User: The target is a bacterial sugar phosphate isomerase/epimerase, possibly just one domain of it, and the binder is a 70-residue minibinder.

Target: MRSRRMKIGAITNHISEDLEYGLKVLRELNLPYAEFCGAWNLSAGCHDEVQTEEIVRLVKASGCPVSAVSPRSFYMLPVLTTDVADAEYQQDLAAFRKSIALAKRLGTRLVRAMPFQRPPVIFGAHGAERFLANQNRAWPSLLRLYEEPLRIAEENDIVIAVETGFDTMLSSCSLAARMVEEMGSKHLRIMLDTGNNLYSTETPYPEAYEKIRDYLVHIQLKDARVDVKNGTVEFCALGEGDLAEYLVPLADALRADNFDGVVSLENVYRPVGDTLEESFRRSVGRFIEVFGSAPESTGHKETRKSVATSE

Starting binder: GIILTDEQKEAYLKQFQEIVARQFPEHAERLEKLMKKAIKKNDADRIFKLLRMVSSGKFGVQDILAKFEG

Predicted starting complex, target first:
Amino acid sequence: MRSRRMKIGAITNHISEDLEYGLKVLRELNLPYAEFCGAWNLSAGCHDEVQTEEIVRLVKASGCPVSAVSPRSFYMLPVLTTDVADAEYQQDLAAFRKSIALAKRLGTRLVRAMPFQRPPVIFGAHGAERFLANQNRAWPSLLRLYEEPLRIAEENDIVIAVETGFDTMLSSCSLAARMVEEMGSKHLRIMLDTGNNLYSTETPYPEAYEKIRDYLVHIQLKDARVDVKNGTVEFCALGEGDLAEYLVPLADALRADNFDGVVSLENVYRPVGDTLEESFRRSVGRFIEVFGSAPESTGHKETRKSVATSE
Amino acid sequence: GIILTDEQKEAYLKQFQEIVARQFPEHAERLEKLMKKAIKKNDADRIFKLLRMVSSGKFGVQDILAKFEG
Repeated sequence: MRSRRMKIGAITNHISEDLEYGLKVLRELNLPYAEFCGAWNLSAGCHDEVQTEEIVRLVKASGCPVSAVSPRSFYMLPVLTTDVADAEYQQDLAAFRKSIALAKRLGTRLVRAMPFQRPPVIFGAHGAERFLANQNRAWPSLLRLYEEPLRIAEENDIVIAVETGFDTMLSSCSLAARMVEEMGSKHLRIMLDTGNNLYSTETPYPEAYEKIRDYLVHIQLKDARVDVKNGTVEFCALGEGDLAEYLVPLADALRADNFDGVVSLENVYRPVGDTLEESFRRSVGRFIEVFGSAPESTGHKETRKSVATSE
Repeated sequence: GIILTDEQKEAYLKQFQEIVARQFPEHAERLEKLMKKAIKKNDADRIFKLLRMVSSGKFGVQDILAKFEG
């Protein structure tokens, strides 16, 4: 028996802010799943009713299944100083609610939320003692701030896919697993952003993957070269950076585990002179090569795989 | 709060200019004006927020303008 076909796609507005065109490019490139982070220079959850009807019409007309609706709710909110009564928190919560409504219309149960901005590292004001003290205060605040979004998700039969991020409270897969376990709800799961693991002490595979594989529902792939000693990051096309050596082992592990989520190409690399689409296309070849489905083997000498761990 | 040196301010402005020229070419001058204003005021928090928003890939230009113009 050959492995189950991997589900692959991309973030539509990382191809084009013209939603219809971005969806057309997905179909052209055989990247069937659309991850909706935004359109027309507005983020998911920020569109009016007329625009929302148009989003639904265009997505349905495209025939692309939707992997997630991915607002940026809570990404810019500081974990230590945000209160649930703050206007900015309520605005992000409203965008989250609108994204739930959109997700239902687009046929996905996955809605992204961000795990708040971690305490900043600021020159002259950051030492290990101050960082650790702020982190100890930050974690209970994260969990408290997530109570209402989680309640809303539970009431609406939605799974929050919380995204890992180096500049958030979930800067490692260990921390992401800890949050899911401590919140104790099947409605909170992990959206892994592999590029963000390059900043952590965990290798993207096996260390990071093994910590979260039981909670993983969606993956965003991007690549970068990280210089930890100098604190710099240079984004690059997929397979040209520090993620390169981990792509095949990760893909193999996902297939072996029968991962049922979508692997979504994320494009944040844009060299001078490129359009958004041109920069996106630089990653597509390697992405499909590694994560795309292999043709069914009928004449090959390939060994039939055991399915003892196919659950 | 945080006090940035003139060298740090220049480095952050250069980084911001490079990012917005690539990611938001039609709006680069307008976004750059927001960053220069934050630098003039020594507003480190706003400087870092602007850098984070333009580099994250999570915000459209309208999101950024709505937050910082006003």

What is the site like?

Advisor: It is mostly loops, which carry the target's Asn41 to Ser43, Arg72, Tyr75, Met76, Asp167 and Val268 to Arg270. All structures and effects of replacements here come from computational prediction, not measurement.

User: Does the R22Q mutant enhance binding to the target?

Advisor: No, it reduces predicted binding. The binder's helix 1 loses a positive charge, but neither version has a reliable placement on the target, so contacts cannot explain why. The starting design remains the parent, the best so far.

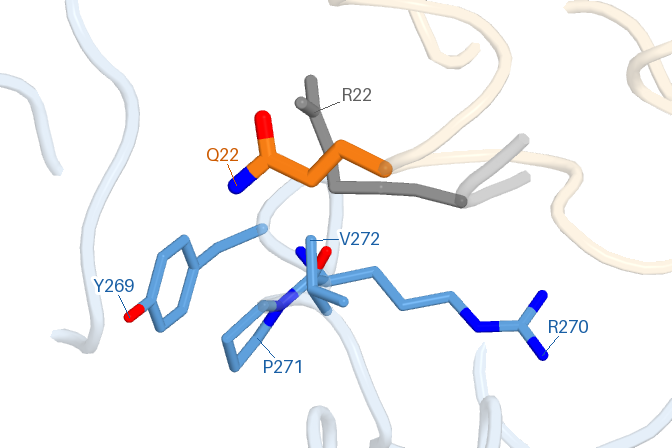
R22Q, with the old side chain gray, the new one orange, and target residues Tyr269 to Val272 blue. Throughout, dashed lines are the polar contacts of just the one model drawn; some don't hold up in repeat predictions, and the text doesn't count them.

User: Does Y12I compromise binding relative to the parent?

Advisor: No, it is predicted to match the parent, which stays. Ile12, in the binder's helix 1, makes no consistent target contact.

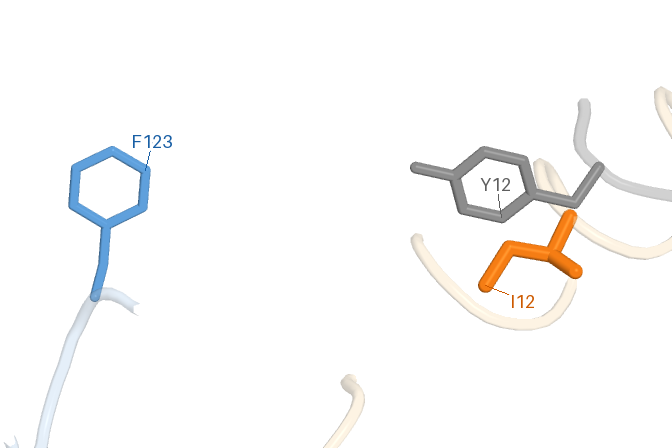
Y12I, with target Phe123.

User: Evaluate R52L with S56W and F59M: better binder, worse binder, or equivalent?

Advisor: A worse binder, as modelled. The binder's helix 3 becomes more hydrophobic and the following loop loses an aromatic ring. Placement remains uncertain, and no single replacement can be blamed.

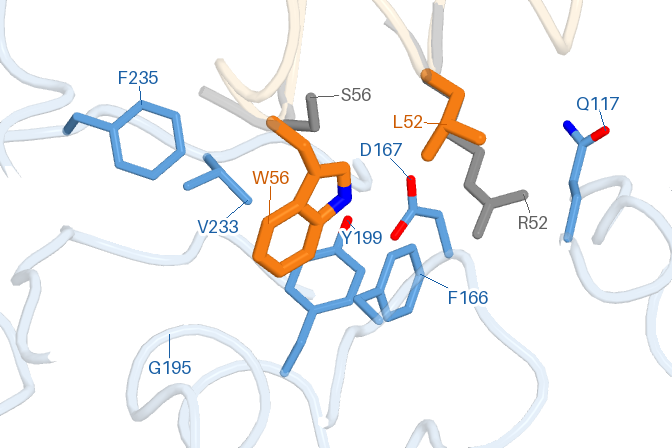
R52L and S56W, with the parent overlaid on the mutant's pose and target residues including Gln117, Phe166 and Asp167.

User: Does combining P25S, F59Y and G60Q enhance binding?

Advisor: No, predicted binding falls. All three sit in binder loops, where replacing proline or glycine can alter backbone shape, but there are no dependable contacts to interpret.

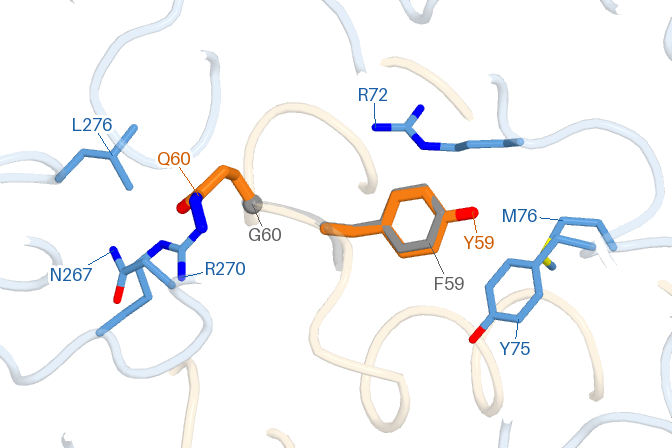
F59Y and G60Q, with the parent overlaid on the mutant's pose and target residues including Arg72, Tyr75 and Met76.

User: Do R22E, G57I and K58M together compromise binding?

Advisor: Yes, they are expected to. The mutant reverses a charge in helix 1 and makes the loop after helix 3 more hydrophobic. It finds no clear position, leaving the cause open.

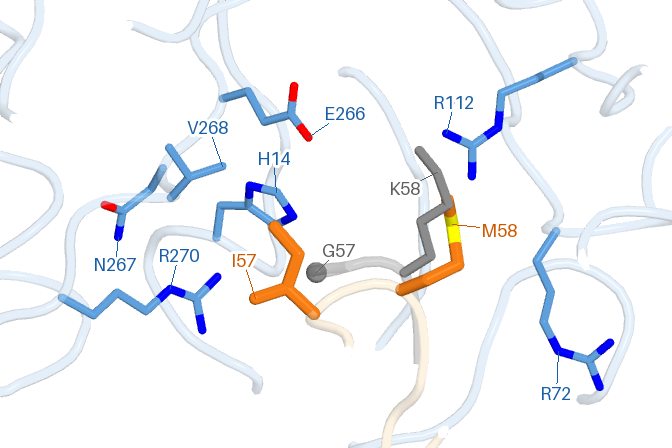
K58M and G57I, with target residues including His14, Arg112 and Val268.

User: Is R22Q with D63Q better, worse, or equivalent?

Advisor: Worse in the prediction, again without a settled pose. The binder's helix 4 loses an acid, but R22Q is unfavorable alone, so the effect of D63Q is unclear.

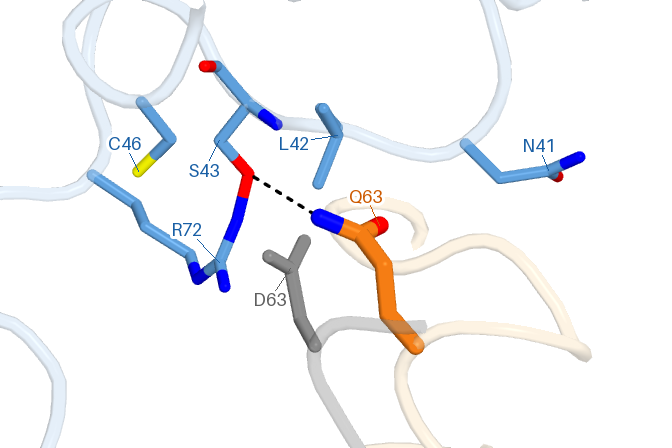
D63Q, with target Asn41, Leu42, Ser43, Cys46 and Arg72.

User: Does Q23D enhance binding?

Advisor: No, it lowers computed binding. It puts a shorter, acidic side chain in the binder's helix 1, with no reliable interface to explain the loss.

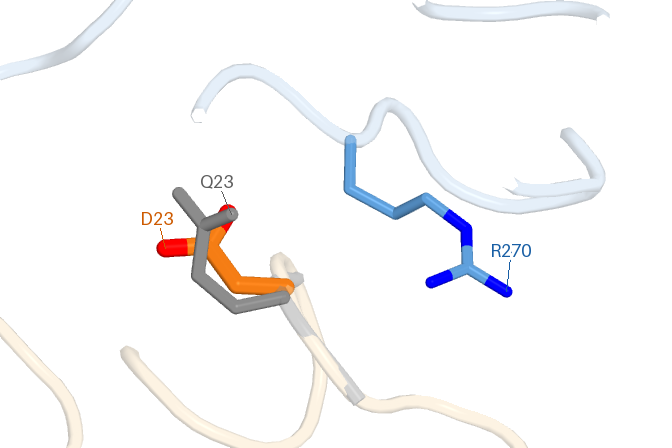
Q23D, with the parent overlaid on the mutant's pose and target Arg270.

User: Does Q8E compromise binding?

Advisor: No, predicted binding is about level. Glu8, in the binder's helix 1, has no lasting contact with the target, and the starting design is still the parent.

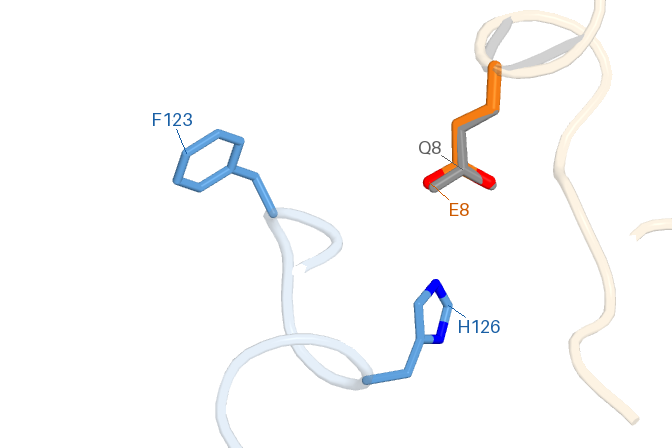
Q8E, with the parent overlaid on the mutant's pose and target Phe123 and His126.

User: Evaluate Q62L: better, worse, or equivalent?

Advisor: A far better binder by prediction, and the new parent. The binder now takes a defined position, with Leu62 in helix 4 resting against the target's Asn41 and Leu42 and forming a backbone-to-backbone hydrogen bond with Asn41. Glutamine has the same backbone, so the gain probably starts with the side chain: nonpolar leucine suits Leu42 and may hold the backbones in register.

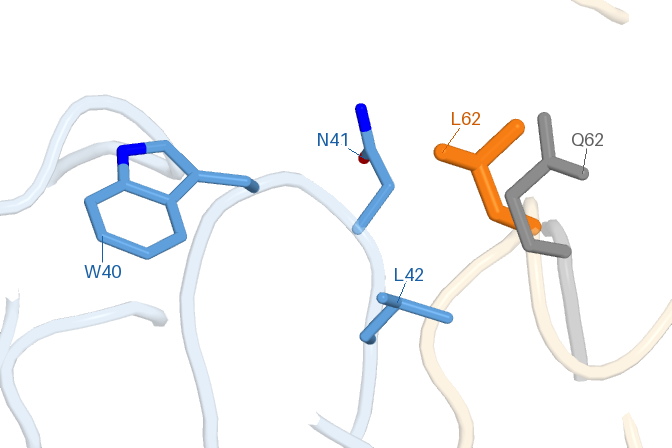
Q62L, with target Trp40, Asn41 and Leu42.

User: Does adding A21E, G57M and D63E enhance binding?

Advisor: Yes, it enhances predicted binding, and all three carry forward. Like Asp63, the binder's Glu63 hydrogen-bonds to the side chain and backbone of target Ser43. It gives up packing against Leu42 but forms a salt bridge with Arg72, plausibly through its longer reach.

In the binder's loop, Gly57 only grazes target His14, whereas Met57 lies against Val268. The binder's Glu21, in helix 1, makes no consistent contact, and its Val61 stops packing against target Asn41. The credit cannot be assigned to one replacement.

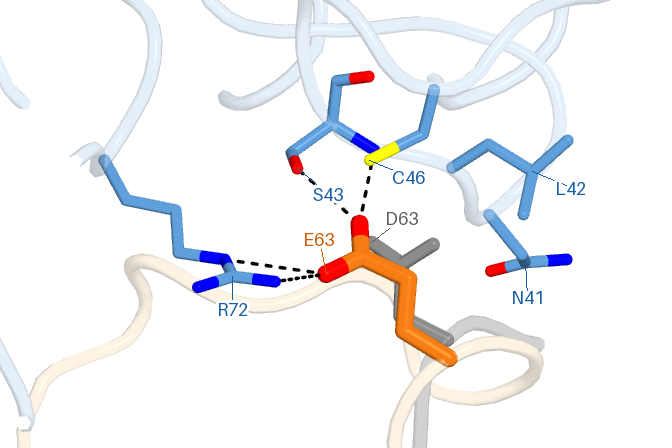
D63E, with target Asn41, Leu42, Ser43, Cys46 and Arg72.

User: Does E63S compromise binding relative to this parent?

Advisor: Yes, predicted binding drops sharply, and the mutant has no dependable placement. Short, neutral serine cannot reproduce the salt bridge to target Arg72 and may also miss the bonds to Ser43.

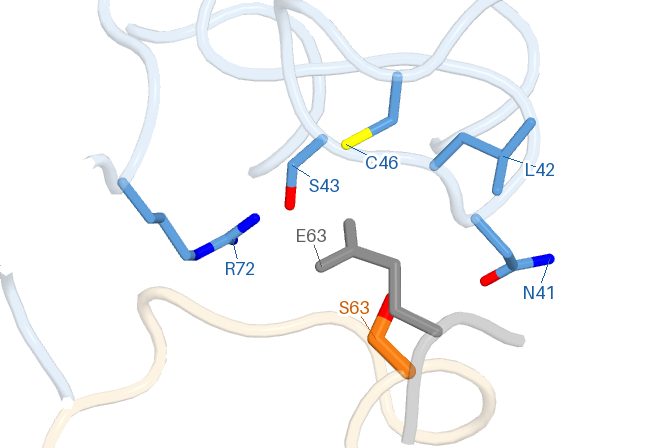
E63S, with target Asn41, Leu42, Ser43, Cys46 and Arg72.

User: Is G60Y a better binder, a worse one, or equivalent?

Advisor: Far worse, as modelled. The parent's loop residue Gly60 just brushes target Asn41, Leu42 and Ser43, and with tyrosine the defined pose disappears. There may be no room for a ring, or the loop may need glycine's flexibility.

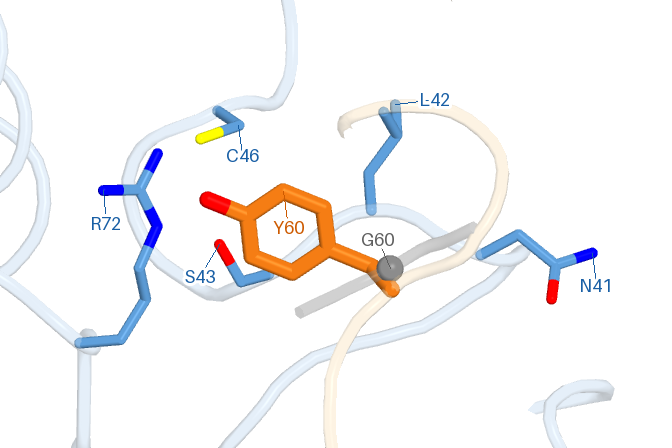
G60Y overlaid on the parent's pose, with target residues including Asn41, Leu42 and Ser43.

User: Does Q23H enhance binding?

Advisor: No, predicted binding is essentially unaltered, so the parent stays. The binder's His23 keeps a backbone hydrogen bond to target Arg270 and trades glutamine's bond to the Val268 backbone for packing against Arg270. Binder Pro25 loses its contact with Arg270, while Val61 regains packing against target Asn41. These shifts may cancel out.

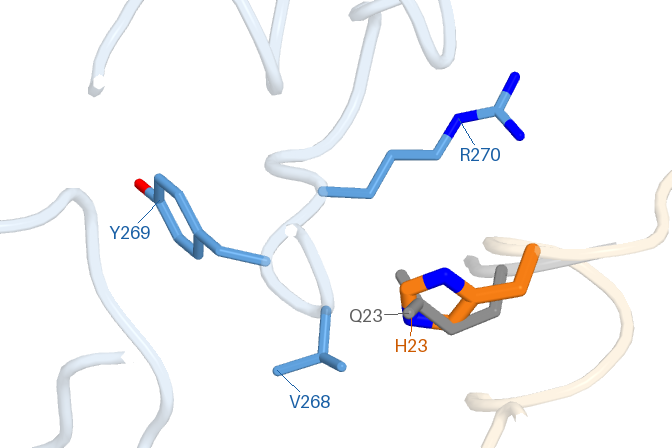
Q23H, with target Val268, Tyr269 and Arg270.

User: Does R52K with F59Q compromise binding?

Advisor: Yes, severely in the prediction, and no clear pose remains. The parent's Arg52, in helix 3, forms a salt bridge with target Asp167, hydrogen-bonds to the backbones of Tyr75 and Asp167, and lies against Tyr75, Met76 and Gln117. Its loop residue Phe59 nestles against target Arg72, Tyr75 and Met76.

Lysine keeps the charge but lacks arginine's broad array of hydrogen-bond donors, and glutamine has no aromatic face. Either loss, or both, could be responsible.

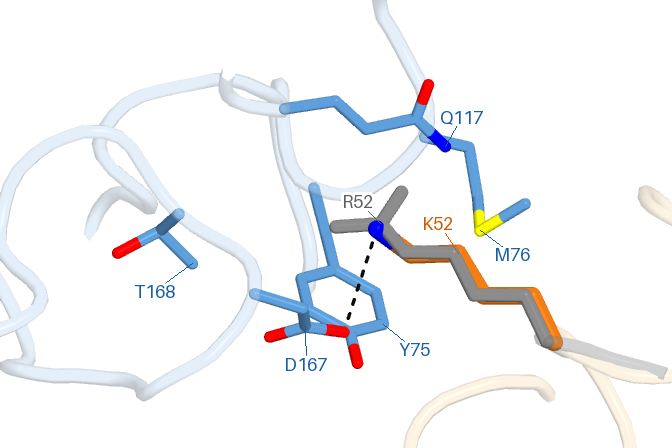
R52K, with target residues including Tyr75, Met76, Gln117 and Asp167.

User: Evaluate E63G: better, worse, or equivalent?

Advisor: A worse predicted binder. Glutamate's bonds to target Ser43 and Arg72 vanish, and glycine only skims Asn41 and Leu42. The backbones of binder Lys58 and Gly60 pick up hydrogen bonds to Ser43, which may explain why the loss is milder than with serine.

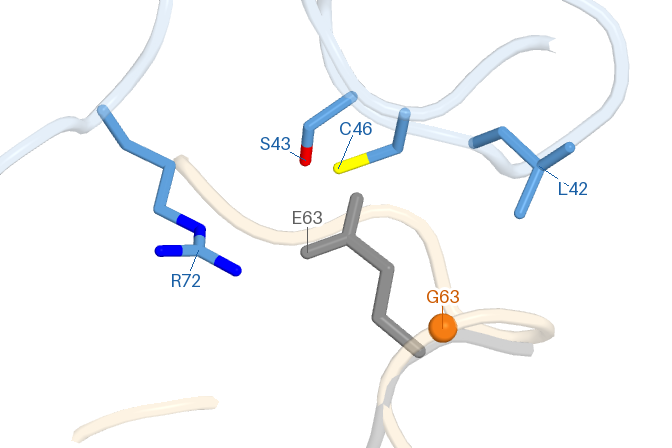
E63G, with target Leu42, Ser43, Cys46 and Arg72.

User: Does K9L with L65F enhance binding?

Advisor: Yes, it is predicted to, and this mutant becomes the parent. Neither binder position, 9 in helix 1 or 65 in helix 4, consistently touches the target before or after. Elsewhere, binder Arg52 gains a hydrogen bond to target Tyr75, and binder Val61 packs against Asn41 again. Better packing within the binder is one possibility, but the contacts neither establish that nor separate the two replacements.

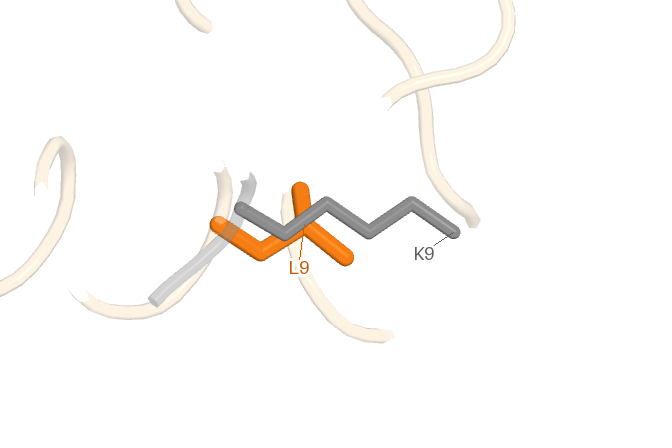
K9L, with no target residue near enough to draw.

User: Which design is best overall?

Advisor: The one carrying K9L, A21E, G57M, Q62L, D63E and L65F. Its interface is confidently modelled, and its predicted binding is far better than the starting design's.

Final binder: GIILTDEQLEAYLKQFQEIVERQFPEHAERLEKLMKKAIKKNDADRIFKLLRMVSSMKFGVLEIFAKFEG

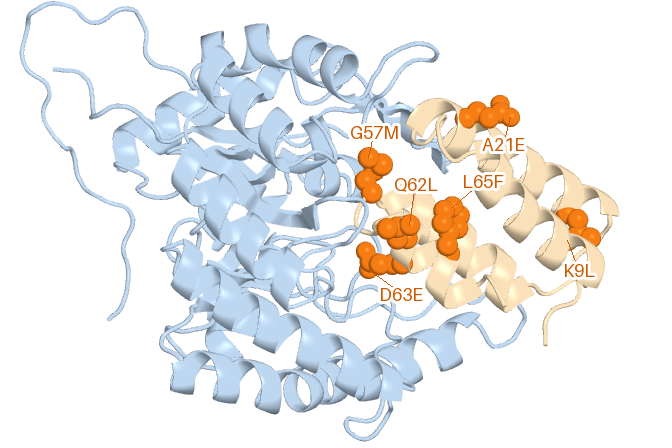
The final complex, with the target pale blue, the binder pale orange, and side chains that differ from the start as orange spheres.

User: What does this target want from a binder?

Advisor: The predictions favor a helix 4 anchored on the target's Asn41 to Ser43 loop. Nonpolar leucine at binder position 62 has the clearest support, with the backbones of 61 and 62 bonding to Asn41. Position 63 favors glutamate, an acid long enough to engage both Ser43 and Arg72.

They also favor arginine at 52 and phenylalanine at 59 around the target's Tyr75 and Met76, though neither is tested alone. In supporting contacts, binder Met57 meets target Val268, Lys58 pairs with Glu163 despite nearby Arg112, and Lys67 pairs with Glu88. Binder Arg22, Gln23, Pro25 and Glu26 gather around target Arg270, with histidine tolerated at 23.

The predictions argue against a bulky ring in place of Gly60, small neutral residues at 63, and giving up Arg52 and Phe59 together.